# A nanobody against a MAGI3 PDZ domain

The target is a PDZ domain of *Xenopus tropicalis* membrane-associated guanylate kinase, WW and PDZ domain-containing protein 3 (MAGI3).

Target sequence: TIPLLKGPKGFGFAIADSPMGQKVKMILDSQWCPGLQKGDVIKEICHQNVQNLTHIQVVEVLKQFPVGAEVPLLILR

Starting nanobody, numbered sequentially along the chain: EVQLLESGGGEVQPGGSLRLSCAASGFTFSDYAMSWYRQAPGKQREWVSTIATGGRTGYAESVKGRFTISRDNAKNTLYLQMSSLRAEDTAVYYCAKDFVPRSGRITGSISWGQGTLVTVKP

Folding the sequences together gives this model.
């Protein structure tokens, strides 16, 4: 589990589609997502499985959090 | 019932220091990230700082290096040590409880306190 913190510009990573869900495409600012790596597949956000959601839907889930929120992210590696 | 009570605000000269406190009750304090936000007159509420359940801290760029967030889980108390205060720091400061516990599900929205006024005199 990766403890995300939402910074003023977001969580500091970008995602793209993959066969098992959204995959981390790039780490933009690791201070907000310590331990997250390129290639990690996002399984759960806040203990809710998101593997069957589209790219747009996962982006909308991440957007709902206010700046300063701590968000647990479960990844597959 | 979640209760958050801020204290420690007041008037201070530029360059001065204040320590804000937030007494928390009605929830398992150690399970939640805790934050400070502030709202200056006529402006939107803005994030100041967060301390995570594991103790990791984050700060808005405008306060980094001048403010220190801390917590005492035994006393259910959140703190904000403010130093090198500037006129632009004048605002009502709010204690906030994150809506996601360490071990739980998303359970609502951020809980807010009543706020404590910090005035930095010109």
């Amino acid at each position: 589990t990766i403890p995300l913190l939402k910074g003023p510009k977001g969580f500091g990573f970008a995602i793209a589609d993959s066969p098992m869900g959204q995959k981390v495409k790039m780490i933009l600012d690791s201070q907000w997502c310590p331990g997250l790596q390129k290639g990690d597949v996002i399984k759960e956000i806040c203990h809710q499985n998101v593997q069957n959601l589209t790219h747009i839907q996962v982006v909308e889930v991440l957007k709902q959090f206010p700046v300063g929120a701590e968000v647990p992210l479960l990844i597959l590696r | 019932e979640v209760q958050l009570l801020e204290s420690g605000g007041g008037e201070v000269q530029p360059g001065g220091s204040l320590r804000l406190s937030c007494a928390a009750s009605g929830f398992t304090f150690s399970d939640y990230a805790m934050s400070w936000y502030r709202q200056a007159p006529g402006k939107q509420r803005e994030w100041v700082s967060t301390i995570a359940t594991g103790g990791r801290t984050g700060y808005a760029e405008s306060v980094k290096g001048r403010f220190t967030i801390s917590r005492d889980n035994a006393k259910n108390t959140l703190y904000l040590q403010m130093s090198s205060l500037r006129a632009e720091d004048t605002a009502v400061y709010y204690c906030a409880k994150d809506f996601v516990p360490r071990s739980g599900r998303i359970t609502g929205s951020i809980s807010w306190g009543q706020g404590t006024l910090v005035t930095v005199k010109p």

All structures and outcomes here are computed predictions, not measurements.

## The binder's loops at target E70 and H47

Against the target, T53→A with P101→Q and I110→L makes for a worse predicted binder. In the starting nanobody, our first working design, the T53 backbone hydrogen-bonds to target E70, I110 rests on target P66, and P101 has no stable partner. The mutant cannot be placed reliably on the target. Alanine could still make that backbone bond, so the contacts offer no clear cause.

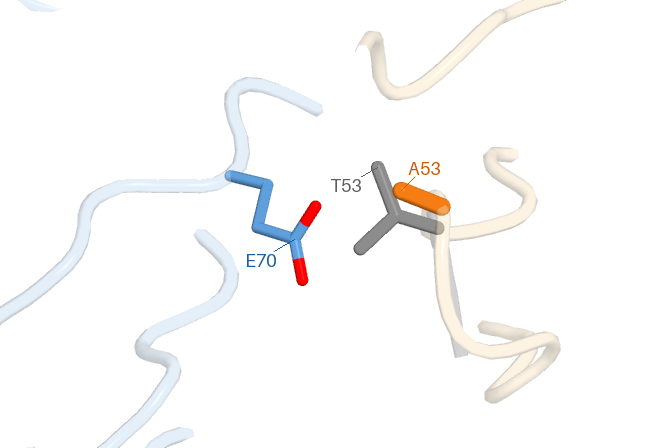
T53→A beside target E70, with the old side chain gray, the new one orange and the target blue. The close-ups each come from a single predicted structure, whose polar contacts are dashed; some don't hold up in repeat predictions, and the text doesn't count them.

The model says R102→Q with S103→D weakens the interface. Both original CDR3 residues only graze target H47, yet the mutant has no convincing bound position. The loop's shift toward negative charge may matter more than any direct contact.

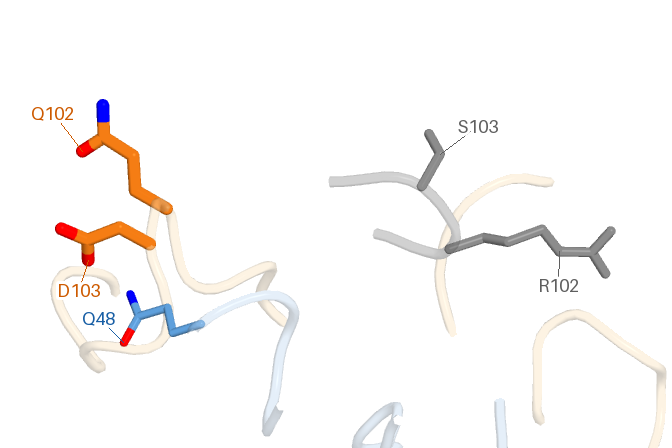
R102→Q and S103→D near target Q48, overlaid on the working design's pose.

Let's talk about V100→I, P101→S and S103→G. Together they hurt predicted binding. Binder V100 sits against target C46 and P72, and the mutant's placement is uncertain. Isoleucine may crowd that spot, or losing proline and adding glycine may loosen the loop.

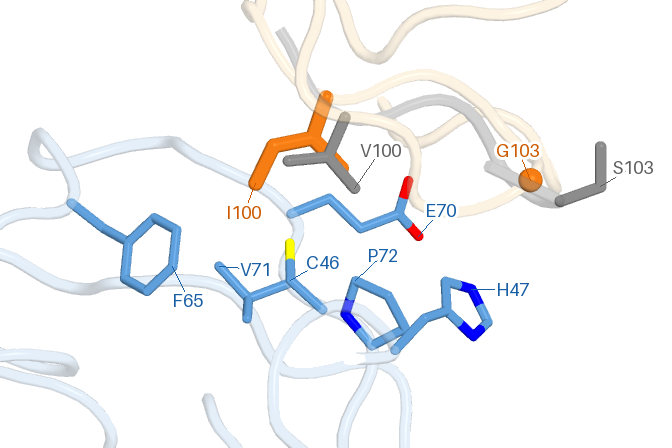
V100→I and S103→G with target C46, H47, F65 and P72.

With A33→Y and A52→K, predicted binding goes down. Both binder alanines lie against target E70, and no dependable complex emerges once they are enlarged. Lysine could complement the glutamate's charge, but there may be too little room for both new side chains.

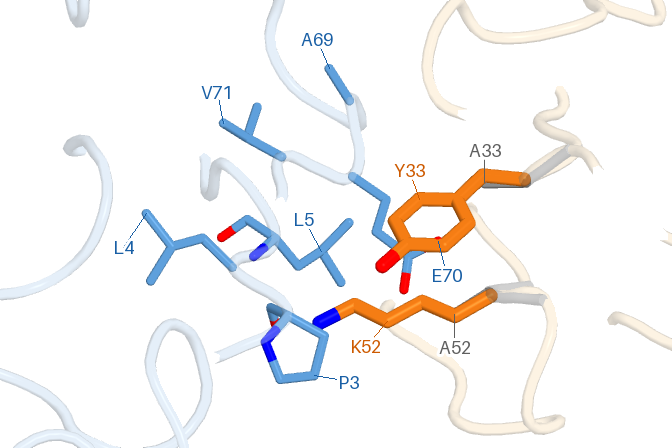
A52→K and A33→Y near target L5, A69 and E70, overlaid on the working design's pose.

## CDR3 and the surface around target F65

Relative to the working design, D98→N with F99→M greatly improves predicted binding. Binder N98 keeps the hydrogen bond to the target E70 backbone but leaves target A69, while M99 holds target F65 and releases target P66. The binder's S103 backbone gains a bond to target H47, and its T50 stops packing against target G68.

Removing a negative charge near a glutamate plausibly helps, as may methionine's flexibility, but neither substitution is tested alone. Both enter the working design.

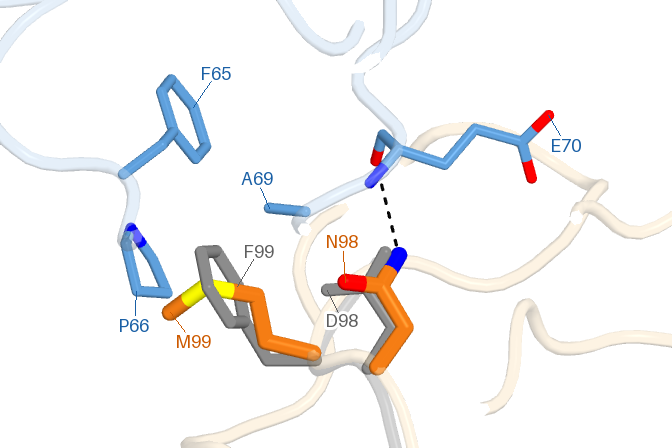
D98→N and F99→M with target F65, P66, A69 and E70.

Combining R56→V, N98→K and V100→A makes for a much worse predicted binder. In the working design, R56 hydrogen-bonds to the backbone of target P3 and Q31 and leans on target P34. A valine side chain cannot form such bonds. With the contacts of binder N98 and V100 also at stake, and no trustworthy pose, the loss cannot be apportioned.

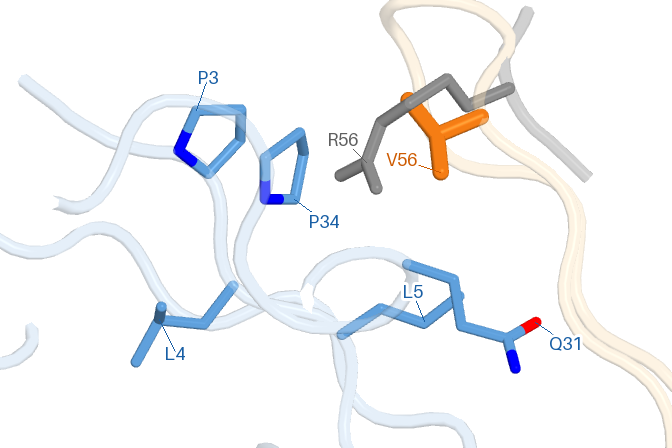
R56→V with target P3, Q31 and P34.

The model says P101→G, S103→G and I106→L sharply weaken the interface. Binder I106 touches target C46 and F65, whereas leucine reaches only C46. Binder G103 preserves the backbone bond to target H47 and binder K64 gains a bond to target Q31, but N98 loses its bond to target E70. Two extra glycines may leave CDR3 too mobile.

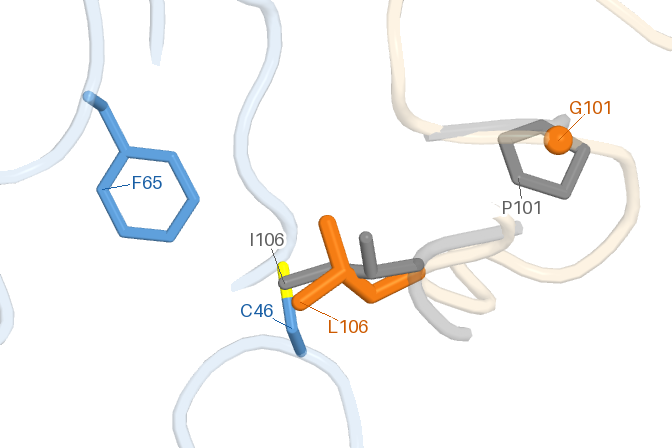
I106→L and P101→G with target C46 and F65.

## Around target G68, E70 and C46

Consider A33→K, R105→T and I106→L. They badly hurt predicted binding. The original residues meet target E70, H47 and the C46/F65 patch, respectively, and the mutant finds no reliable placement. Crowding at binder position 33 is one possible cause, alongside disturbed CDR3 packing.

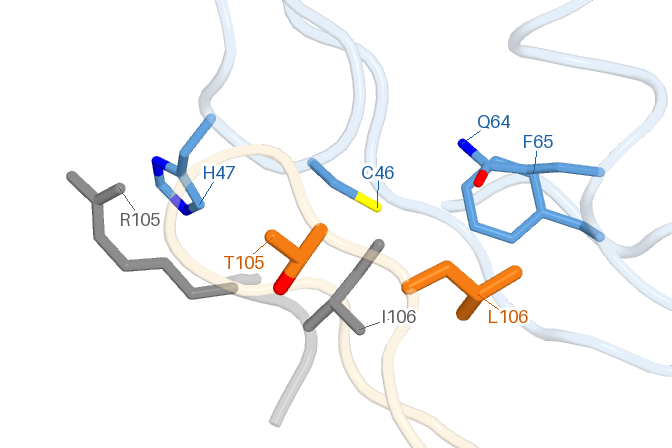
I106→L and R105→T near target C46, H47 and F65, overlaid on the working design's pose.

What happens to predicted binding with A33→L, S35→R and G104→F is that it falls steeply. Binder A33 abuts target E70, S35 skims target G68, and G104 brushes target C46, H47 and P72. All three grow, possibly beyond the space available, though the mutant's pose is too uncertain to locate a clash.

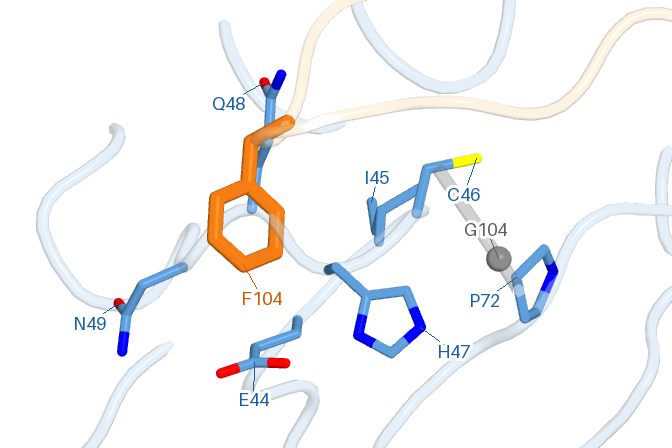
G104→F near target C46, H47 and P72, overlaid on the working design's pose.

Relative to the working design, the A52→K, G58→M and I106→T mutant greatly reduces predicted binding. Two faint contacts become substantial: binder K52 forms a salt bridge with target E70, and M58 nestles against target L5, Q31 and W32. Binder Y37 and N98 also gain contacts.

However, binder T106 barely reaches target C46, V100 loses it, and T50 and R56 lose their bonds to the backbone of target G68 and P3. Attractive new contacts apparently need not repay the loss of existing ones.

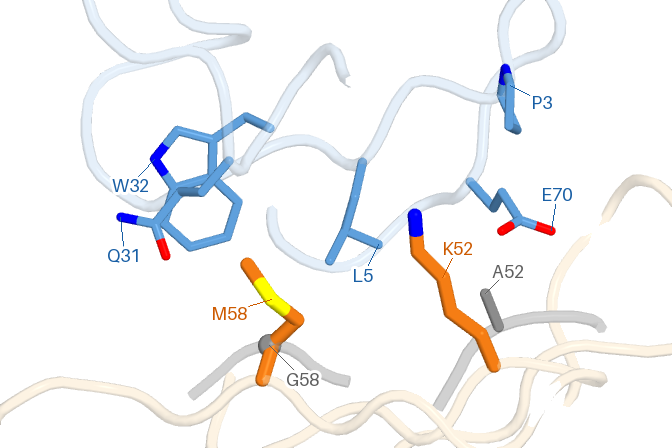
G58→M and A52→K with target L5, Q31, W32 and E70.

Against the target, S35→L with P101→S and I106→Q makes for a better predicted binder. Binder L35 packs against target G68, which serine hardly reaches, while T50 and N98 regain their packing on target G68 and A69. Binder S101 has no steady partner, and Q106 only skims target C46 and F65.

Glycine leaves room for a neighboring side chain, so leucine may fill a gap and outweigh the lighter contact at 106. All three substitutions are carried forward.

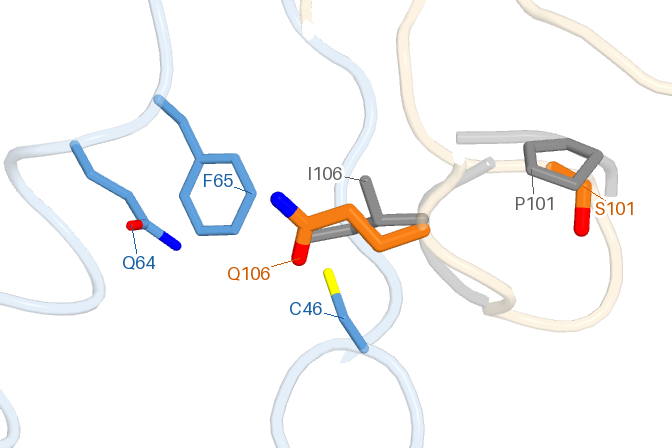
I106→Q and P101→S with target C46, Q64 and F65.

## CDR2 and its neighboring loops

The model says R56→E, M99→Q and V100→I severely weaken the interface. These binder positions cover target P34, F65/P66 and C46/P72, respectively, and the mutant yields no credible complex. Reversing a charge, putting an amide on a nonpolar patch and enlarging the valine could each contribute.

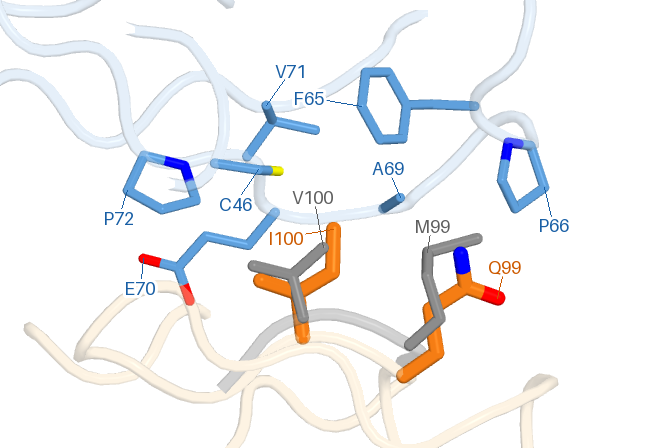
V100→I and M99→Q with target C46, F65, P66 and P72.

Let's turn to A33→N, A52→R and G104→Y. They hurt predicted binding greatly. Binder A33 and, more lightly, A52 touch target E70, while G104 passes close to target C46, H47 and P72. The mutant cannot be positioned with confidence, which again suggests limited room at one or more of these sites.

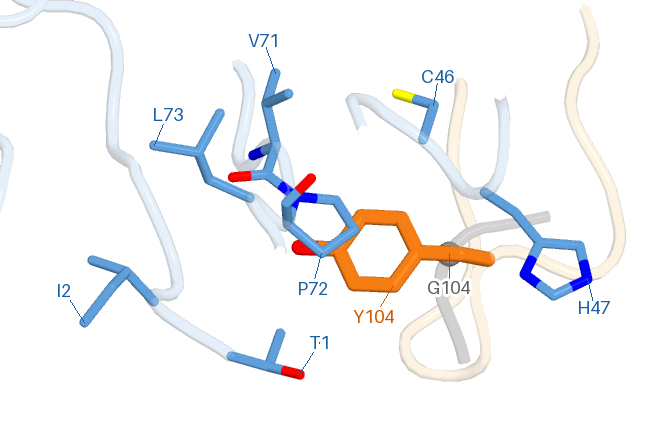
G104→Y near target C46, H47 and P72, overlaid on the working design's pose.

With M34→L, L35→S and R56→F, predicted binding goes far down. The nanobody shifts, and its position 56 trades target P34 for target I45, C46, Q48, V50 and V61. Binder positions 35 and 50 lose their packing on target G68, M99 leaves target P66, and position 34 still has no steady contact. Phenylalanine may favor a different, largely hydrophobic patch at the expense of the original fit.

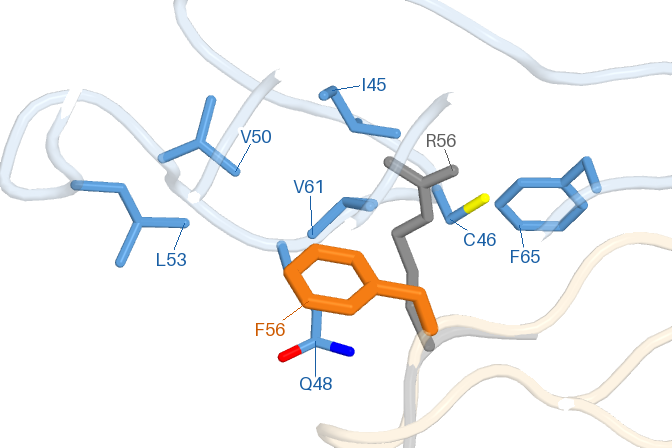
R56→F with target I45, C46, Q48, V50 and V61, the earlier binder overlaid on the mutant's pose.

## CDR3 from target H47 to P66

Relative to the working design, the A52→G, R102→K and S103→G mutant improves predicted binding. Binder position 52 still grazes target E70, and 102 remains without a steady partner. Binder S103 has lost its contact by this stage, and G103 restores the backbone bond to target H47.

That bond may help, but G103 also appears in losing mutants, so any benefit seems to depend on context. All three substitutions join the working design.

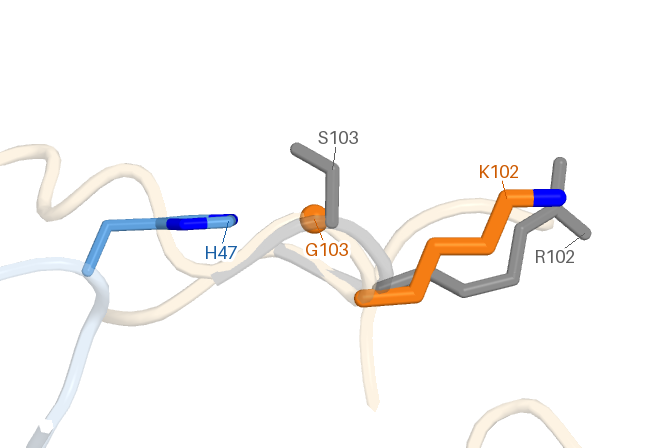
S103→G and R102→K with target H47.

The model says Y59→F, S101→R and I110→V greatly weaken the interface. Binder position 59 still skims target W32, position 101 loses a faint touch on target P72, and the shorter V110 scarcely reaches target P66. The binder's T53 backbone loses its bond to target E70, while N98 shifts its packing from target A69 to E70. New contacts from binder M99 to target A69 and binder G104 to target H47 apparently do not compensate.

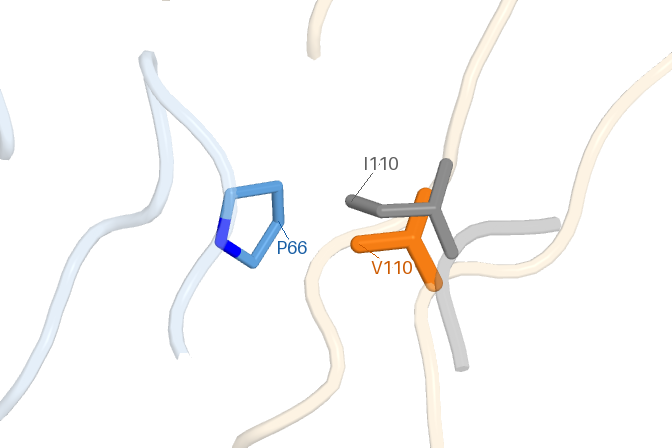
I110→V beside target P66.

Against the target, N98→Y with R105→N makes for a much worse predicted binder. Binder Y98 spreads over target F65, P66 and A69 but gives up the bond to the target E70 backbone. Binder M99, V100 and G103 lose target F65, P72 and H47, respectively. Position 105 has no steady contact before or after, so the ring displacing its neighbors is the likelier, though unproven, explanation.

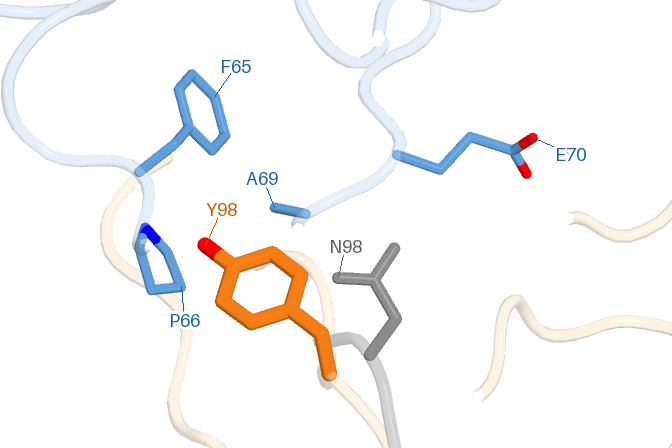
N98→Y with target F65, P66, A69 and E70.

## The whole interface

The best design carries S35→L, A52→G, D98→N, F99→M, P101→S, R102→K, S103→G and I106→Q. It is predicted to bind far better than the starting nanobody, and its interface is modelled with confidence.

Final sequence: EVQLLESGGGEVQPGGSLRLSCAASGFTFSDYAMLWYRQAPGKQREWVSTIGTGGRTGYAESVKGRFTISRDNAKNTLYLQMSSLRAEDTAVYYCAKNMVSKGGRQTGSISWGQGTLVTVKP

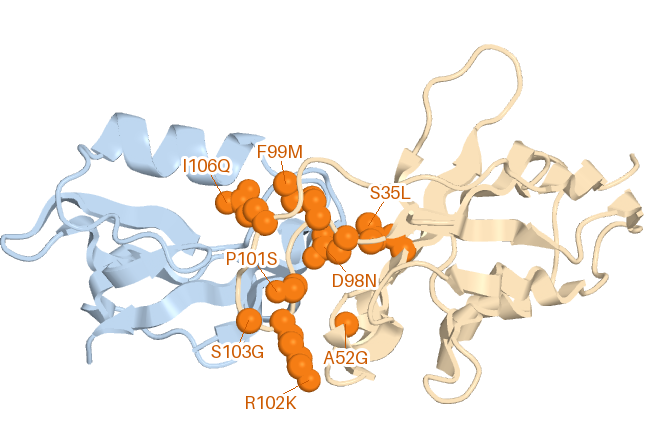
The final complex, with the target pale blue, the binder pale orange and side chains that differ from the start as orange spheres.

The predictions favor a binder that grips the target's F65 to E70 stretch. Binder Y37, T50 and N98 supply polar side chains that bond to its backbone, and T53 bonds to target E70. Nonpolar binder side chains surround these bonds: L35 on target G68, W47 on target P8, W32, V67 and G68, M99 on target F65 and P66, V100 on target C46, F65 and P72, and I110 on target P66. Beyond that stretch, binder R56 reaches the backbone of target P3 and Q31, and the G103 backbone meets target H47.

The favored designs keep binder positions 33, 52 and 104 small, with a neutral amide at 98, valine at 100 and arginine at 56. The predictions argue against bulk at those small positions, lysine or tyrosine at 98, and new contacts gained at the cost of hydrogen bonds to the target backbone. Because every mutant combines substitutions, these preferences for individual positions remain inferences.